The target was a bacterial DUF1905 domain-containing protein, and the sequence used may represent a single domain of it.

Target sequence: MLELNFEAELVEWRGPAPFFFAPIPSDCTGDIRAAAKLASYGWGVIPVTATIDGVAFTTSLFPKDGNYLLPLKVAVRKRHGITVGDRLSIGMSIVPLAV

Its binding site combined strand residues, including Phe21, Phe62 and Pro71, with loops bearing Trp13, Phe19, Trp43, Val45 and Lys73, and a helix contributing Val74. Much of this surface was aromatic or aliphatic. The binder was a 119-residue nanobody (VHH), numbered here sequentially along the chain.

Starting sequence: EVQLVESGGGVVQPGGSLRLSCAASGFPIIGFIMSWVRQAPGKGPEWVSSILVSVDEKMYADSVKGRFTISRDNSKNTLYLQMNSLRPEDTALYYCAKDQGLKGILFRSSQGTLVTVSS

This is the structural model for those sequences.
Amino acid sequence: MLELNFEAELVEWRGPAPFFFAPIPSDCTGDIRAAAKLASYGWGVIPVTATIDGVAFTTSLFPKDGNYLLPLKVAVRKRHGITVGDRLSIGMSIVPLAV
Amino acid sequence: EVQLVESGGGVVQPGGSLRLSCAASGFPIIGFIMSWVRQAPGKGPEWVSSILVSVDEKMYADSVKGRFTISRDNSKNTLYLQMNSLRPEDTALYYCAKDQGLKGILFRSSQGTLVTVSS
């Protein structure tokens, strides 16, 4: 199991539709990749549990430019009153797939 | 090589339904944001719907909300667009696209599938 705590500024994905992410610091990428070898569904998808203000939610990491982004769904953003540019303290865990 | 191949277009009467498919190869859709875009004759591209595939978070243009449903089958690496209550103004060339990042640039590798709604 990998456990990380980091701070990130919420960014908007500016495609045709808006999606929102917390960028994971690049110095975490190596640890994430190592944990992902044991946790991936294949195809590079990495399931995670994240925590903001003591409230947990599940998601999967989004790969971008050699690093990772943590998606923040509408429900999470509304619960915590989060908007683009807000700085967040995030806990995250990656659990290896059981053998 | 990244490829997107659309199918399921055709001619249908107003009020009818069609289901479009977009078979992806060269990358797993579950790791990306995927979109449907349409282009009516003589007009520019119009965004229809997007999905953040890994978490099944969906967005729709106001013009199709309540009538169209984006979905996927990750085991087939395929994106779908279910189109109900079709109207003449839905007539267009439909194509799927991979969202390329924060710049709003979409990747398109095929010609799309034609949907014609007419009586």

All structures and binding outcomes described here were computed predictions, not measurements. Each mutant was made from, and compared with, the current lead, meaning the best design up to that point.

The mutation F32N was predicted to be beneficial and gave a new lead. Binder residue 32 only grazed target Phe62 as either phenylalanine or asparagine, so removing the ring sacrificed little packing. Elsewhere, the backbone of binder Val55 gained a hydrogen bond to target Lys73, which may have contributed.

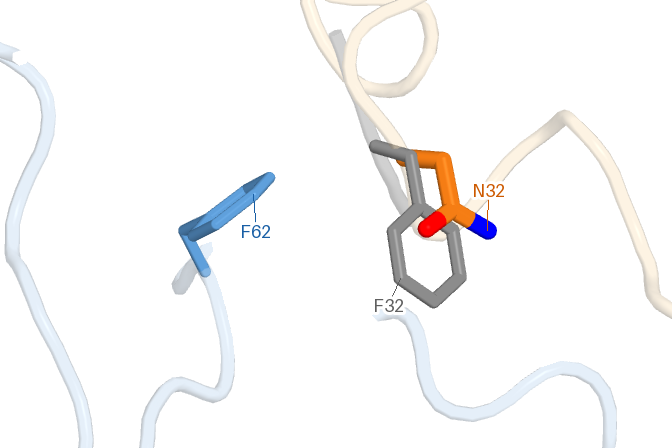
F32N beside target Phe62, with the old side chain in gray, the new one in orange and target residues in blue. In every panel, a dashed line is a polar contact in that particular model; the text follows the consensus of the predictions, so the two can differ.

L52V was disfavored by the calculation and was not kept. Binder Leu52 had rested against target Phe19, Phe21, Phe62 and Pro71, whereas valine reached only Phe19 and Phe62, suggesting that it was too short to fill this hydrophobic patch. Binder Glu57 also lost its hydrogen bond to the backbone of target Val74.

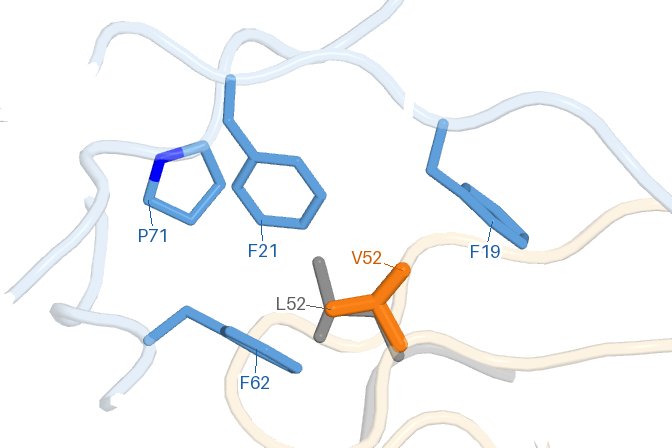
L52V among target Phe19, Phe21, Phe62 and Pro71.

P28I/G101F was predicted to diminish binding sharply and was discarded. In the current lead, Pro28 lay against target Trp43, and Gly101 skimmed target Trp13, Arg14 and Gly15. The mutant could not be placed reliably on the target, so the loss could not be traced to either mutation.

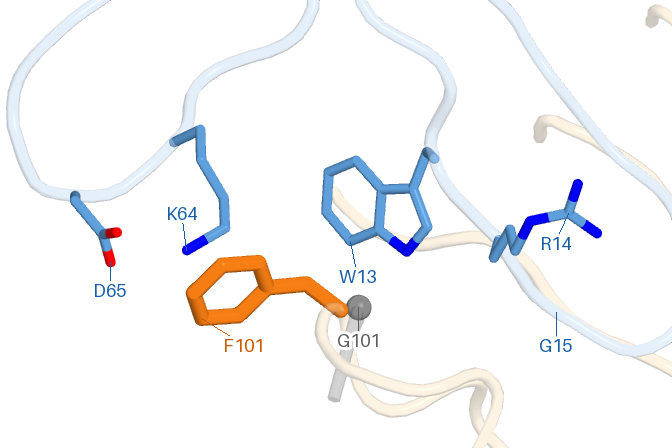
G101F with target Trp13, Arg14, Gly15, Lys64 and Asp65.

The calculation strongly disfavored P28W/I33F, leaving the current lead in place. Binder Pro28 had contacted target Trp43, while Ile33 had nestled among target Trp13, Phe19 and Phe62. Larger rings may have crowded these aromatic surfaces, but no dependable complex was obtained to show it.

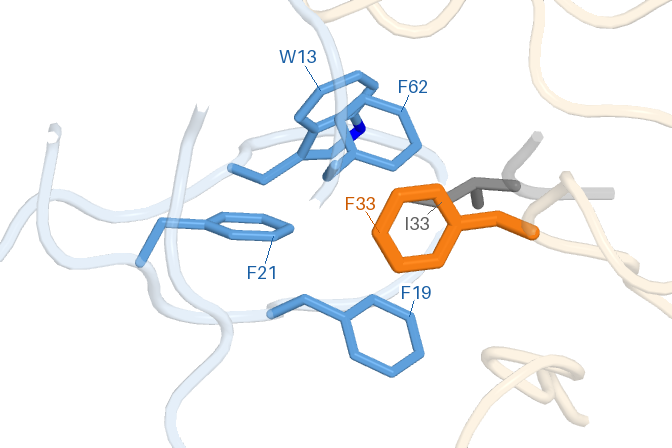
I33F among target Trp13, Phe19, Phe21 and Phe62.

P28V/D99F was predicted to be highly deleterious and was dropped. Besides replacing the proline next to target Trp43, it removed binder Asp99, which both lay against target Trp13 and hydrogen-bonded to it. A phenylalanine side chain cannot make that bond, although the mutant's position was too uncertain to assign a cause.

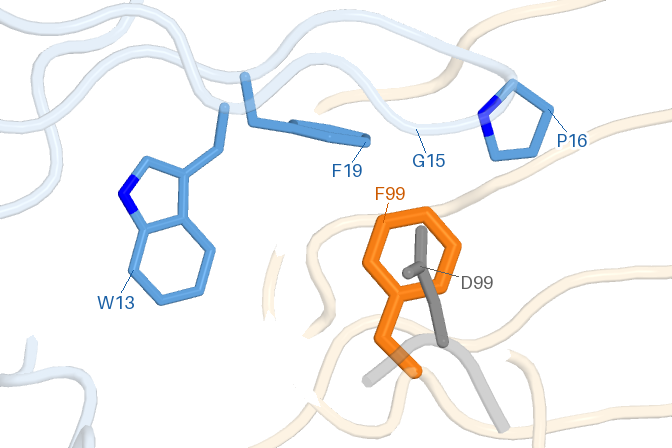
D99F near target Trp13, Gly15, Pro16 and Phe19.

For G101A/L106Y, binding was predicted to diminish, and neither mutation was retained. Binder Ala101 pressed against target Trp13, which glycine had only brushed, and Tyr106 preserved the leucine's contact with target Pro16. These contacts did not explain the decline.

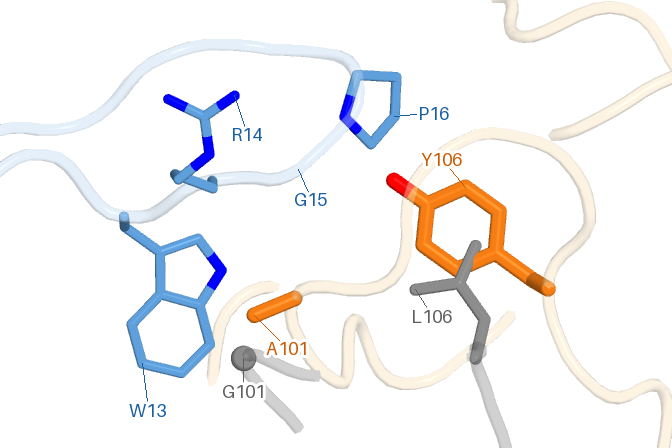
G101A/L106Y along target Trp13, Arg14, Gly15 and Pro16.

I33N/M59Y was heavily disfavored and was set aside. It put a polar amide where binder Ile33 had met three target aromatics, and a rigid ring where the flexible Met59 had followed target Ala17, Pro18 and Phe19. Either could have spoiled the fit, and no trustworthy arrangement emerged to distinguish them.

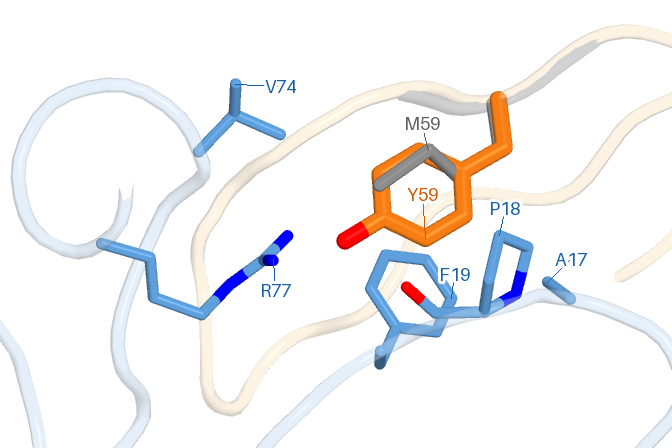
M59Y near target Ala17, Pro18, Phe19, Val74 and Arg77, with the mutant laid onto the earlier design's pose.

The single mutation D99G was predicted to be severely deleterious and was not adopted. Glycine removed the side chain that had engaged target Trp13, and the binder no longer had a well-defined placement. This implicated Asp99 directly, plausibly because its carboxylate accepted a hydrogen bond from the indole NH.

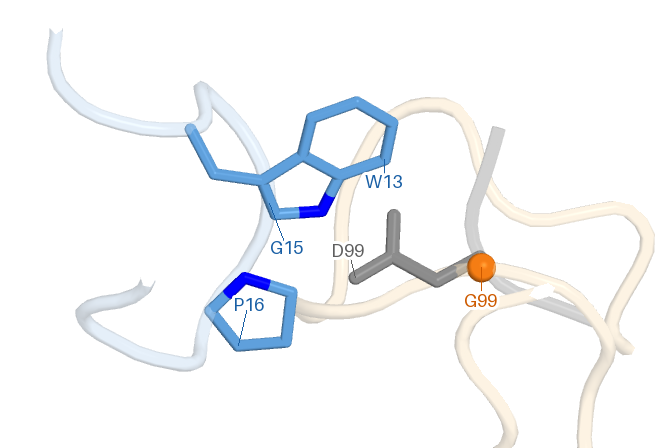
D99G near target Trp13, Gly15 and Pro16, with the mutant superimposed on the earlier design's pose.

I33L/G101F greatly diminished predicted binding, so the current lead stood. Leucine preserved the hydrophobicity of binder Ile33 but altered its branching next to target Trp13, Phe19 and Phe62, while Phe101 added bulk where glycine had skirted the Trp13 loop. Without a reliable complex, the two effects remained inseparable.

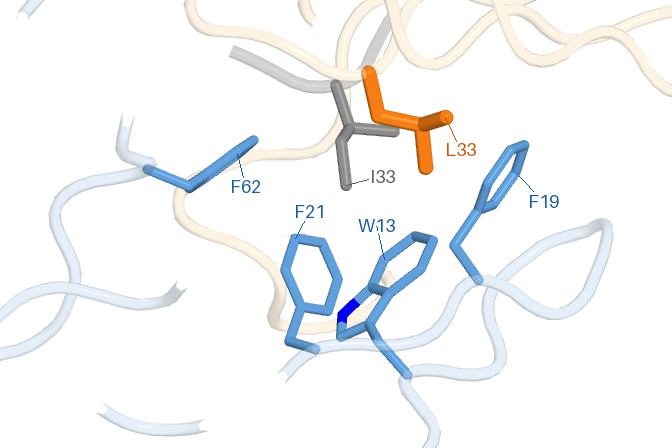
I33L with target Trp13, Phe19, Phe21 and Phe62.

I33L/D99Y was strongly disfavored by the calculation and was rejected. Both original binder residues had contacted target Trp13, and the mutant's binding mode was unresolved. Given the D99G result, losing the aspartate could have sufficed, leaving the effect of leucine itself unknown.

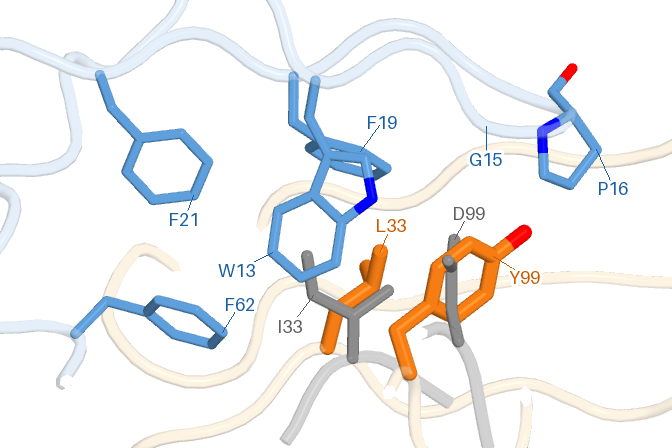
I33L/D99Y with target Trp13, Gly15, Pro16, Phe19, Phe21 and Phe62.

I30D/S54D was predicted to be very deleterious and went no further. Binder Ile30 had covered target Trp43 and Val45, and Ser54 had also met Val45. Carboxylates are costly to desolvate against such nonpolar groups, a plausible explanation that the uncertain mutant structure could not confirm.

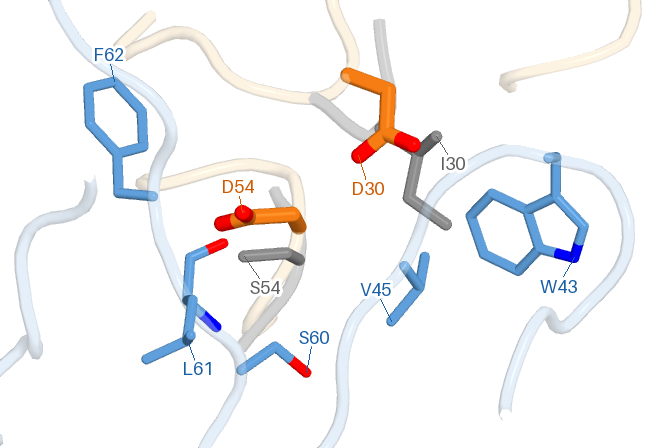
I30D/S54D near target Trp43, Val45, Ser60, Leu61 and Phe62.

G31F/L102E was predicted to boost binding, and both mutations joined F32N in the current lead. Binder Gly31 had made only glancing contact with target Phe62, whereas Phe31 spread over target Trp43, Gly44, Val45 and Pro63. Binder Glu102 remained peripheral, brushing target Arg14 and Gly15. The added nonpolar packing may have helped, as may a negative charge near the arginine, but neither mutation was tested alone.

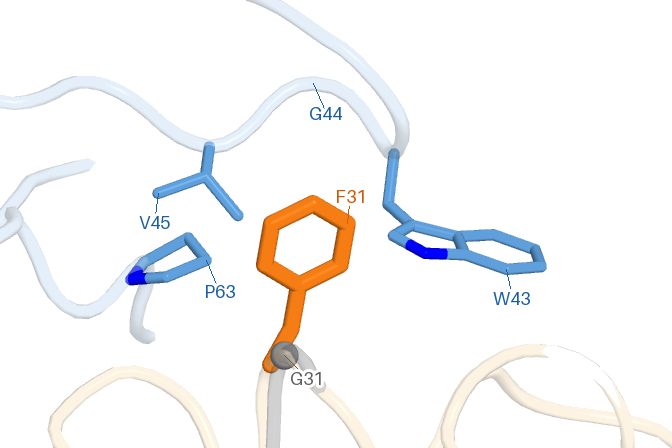
G31F with target Trp43, Gly44, Val45 and Pro63.

The calculation favored I30V/F31L, which became the current lead. Binder Val30 kept the isoleucine's contacts with target Trp43 and Val45, while Leu31 retained target Val45 and Pro63 but gave up Trp43 and Gly44. Smaller hydrophobic side chains may have fitted together more comfortably, although the contacts alone did not account for the gain.

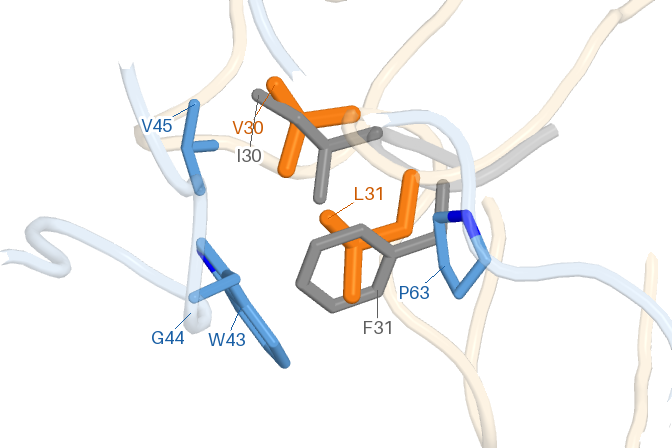
I30V/F31L with target Trp43, Gly44, Val45 and Pro63.

L52I/E57F was predicted to diminish binding greatly and was not carried forward. It reshaped binder Leu52 within the target's phenylalanine cluster and replaced Glu57, which had lain along target Phe19 and Lys73 and hydrogen-bonded to the Val74 backbone. Altered branching or loss of that bond could have been responsible, but the new contacts could not be modelled reliably.

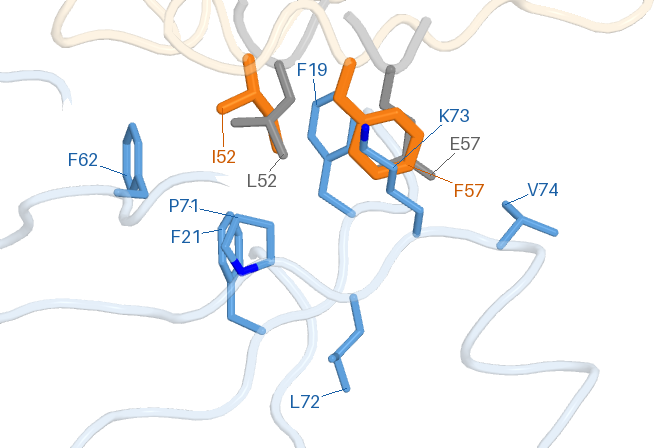
L52I/E57F with target Phe19, Phe21, Phe62, Pro71, Lys73 and Val74.

S54P/G101A was disfavored, and the current lead was retained. Binder Ser54 had scarcely reached target Ser60, whereas proline settled against target Phe62, and Ala101 again met target Trp13. Binder Val55 gained target Pro71, but Ile33 lost target Phe21, suggesting that the new contacts came at some cost to the existing fit.

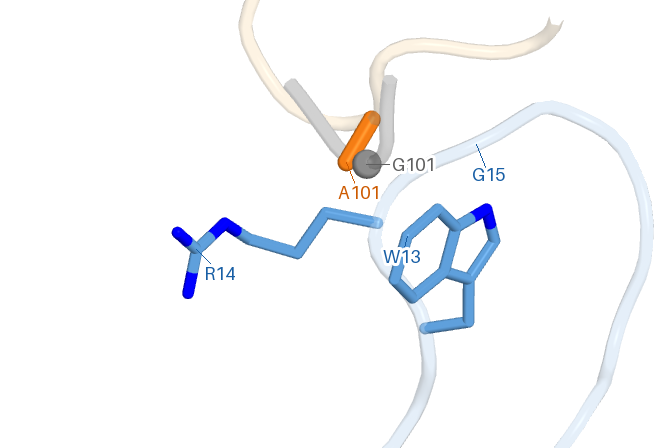
G101A beside target Trp13, Arg14 and Gly15.

On its own, G101V was predicted to be highly deleterious and was discarded. Binder Val101 contacted target Phe62 and Lys64 instead of the Trp13 loop that glycine had bordered. Binder Ile33 lost target Phe21, and Val55 lost its backbone hydrogen bond to target Lys73. The branched side chain apparently could not be housed without disturbing other parts of the interface.

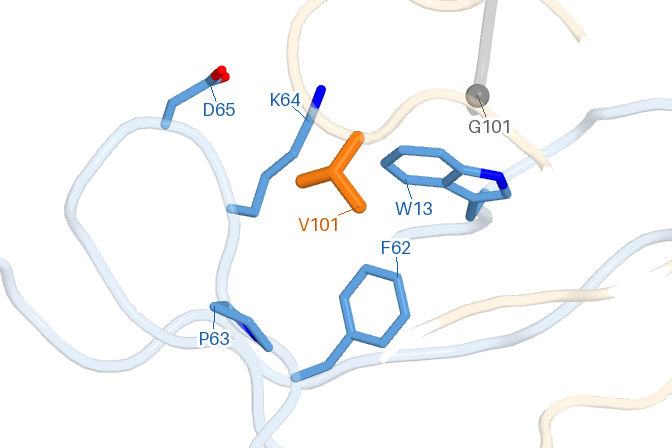
G101V with target Trp13, Phe62, Pro63, Lys64 and Asp65, with the old binder laid onto the new pose.

E57R was strongly disfavored by the calculation and was not kept. Binder Arg57 still lay along target Phe19 and Lys73, but bonded to the backbone of target Leu72 instead of Val74. Binder Val55 lost both its packing and its hydrogen bond with target Lys73. Exchanging an acceptor for a longer, positively charged donor probably suited neither the Val74 backbone nor the nearby lysine.

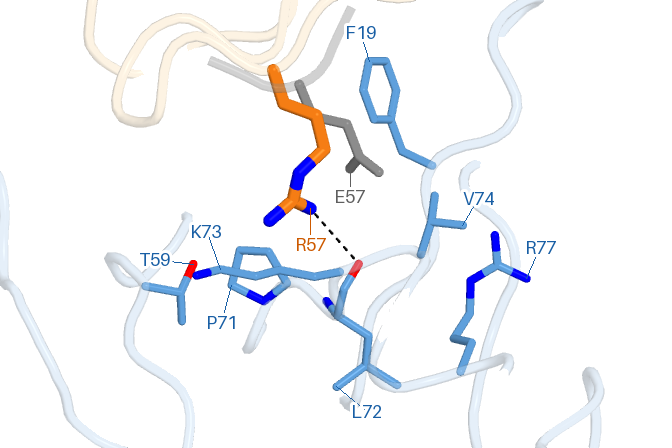
E57R with target Phe19, Leu72, Lys73, Val74 and Arg77.

With P28F/G101D, predicted binding diminished steeply, and the current lead was unchanged. Binder Phe28 maintained contact with target Trp43, while Asp101 left the Trp13 loop and only grazed target Lys64. Binder Leu31, Val55 and Asn74 gained contacts with target Gly44, Pro71 and Trp43, respectively, yet Ile33 again lost target Phe21. The resemblance to G101V suggested a problem at position 101, without excluding one at position 28.

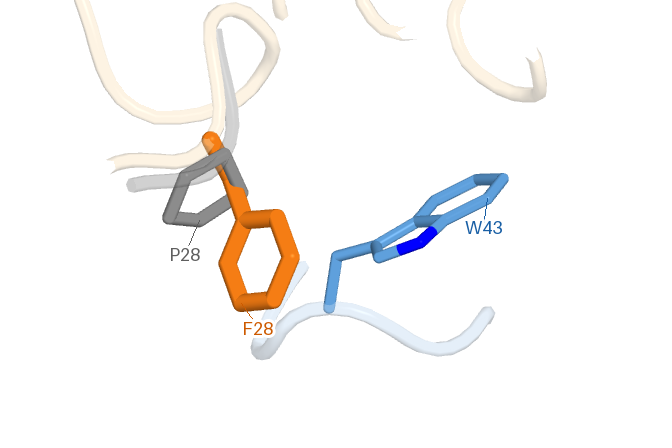
P28F beside target Trp43.

I33Y/E57R was predicted to be severely deleterious and was rejected. Tyrosine introduced a large, polar-tipped ring where binder Ile33 had fitted among target Trp13, Phe19, Phe21 and Phe62, and no credible complex resulted. Because E57R was strongly disfavored alone, the tyrosine's share could not be judged.

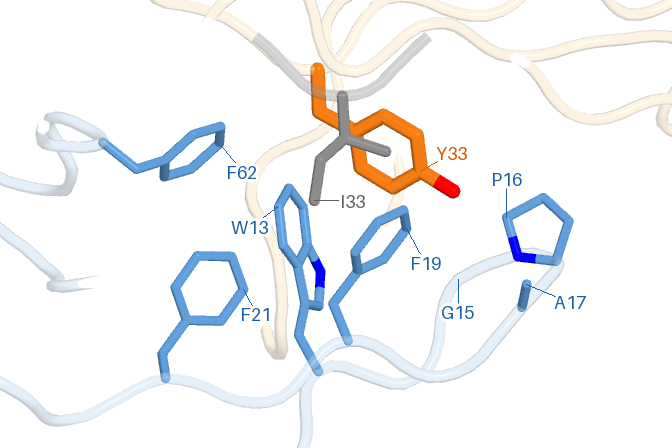
I33Y with target Trp13, Gly15, Pro16, Ala17, Phe19, Phe21 and Phe62.

The best design overall carried I30V/G31L/F32N/L102E and was strongly favored by the calculation over the starting nanobody, with a confidently predicted interface.

Final sequence: EVQLVESGGGVVQPGGSLRLSCAASGFPIVLNIMSWVRQAPGKGPEWVSSILVSVDEKMYADSVKGRFTISRDNSKNTLYLQMNSLRPEDTALYYCAKDQGEKGILFRSSQGTLVTVSS

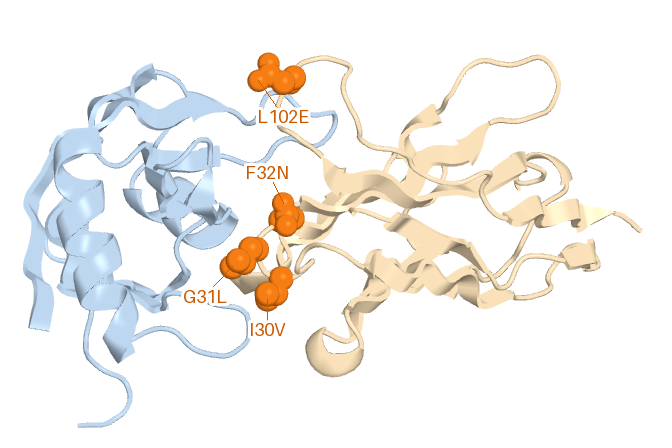
The whole final complex, with the target in pale blue, the binder in pale orange and the side chains that differ from the start as orange spheres.

Taken together, the predictions favored a binder that met this target's aromatic surface with medium-sized aliphatic side chains. Binder Ile33 and Leu52 formed the center against target Phe19, Phe21 and Phe62, where position 52 appeared to need the reach of leucine. Binder Trp47, Ser50 and Met59 covered the target loop from Pro16 to Phe19. Binder Pro28, Val30 and Leu31 occupied a second patch around target Trp43, Val45 and Pro63, with modest hydrophobic residues the preferred pairing at positions 30 and 31. Polar residues were accepted at the binder's marginal positions 32 and 102.

The predictions also favored keeping the hydrogen bonds around this core: binder Asp99 to target Trp13, binder Glu57 to the target Val74 backbone, and the binder Val55 backbone to target Lys73. Glycine was preferred at binder position 101, since every mutant with a side chain there fared worse, although only valine was tested alone. The clearest changes to avoid were removing Asp99, reversing the charge at 57, adding bulk at 101 and shortening Leu52. Replacing Pro28 or Ile33 and placing acids at 30 and 54 were also disfavored, but that evidence came only from paired mutations.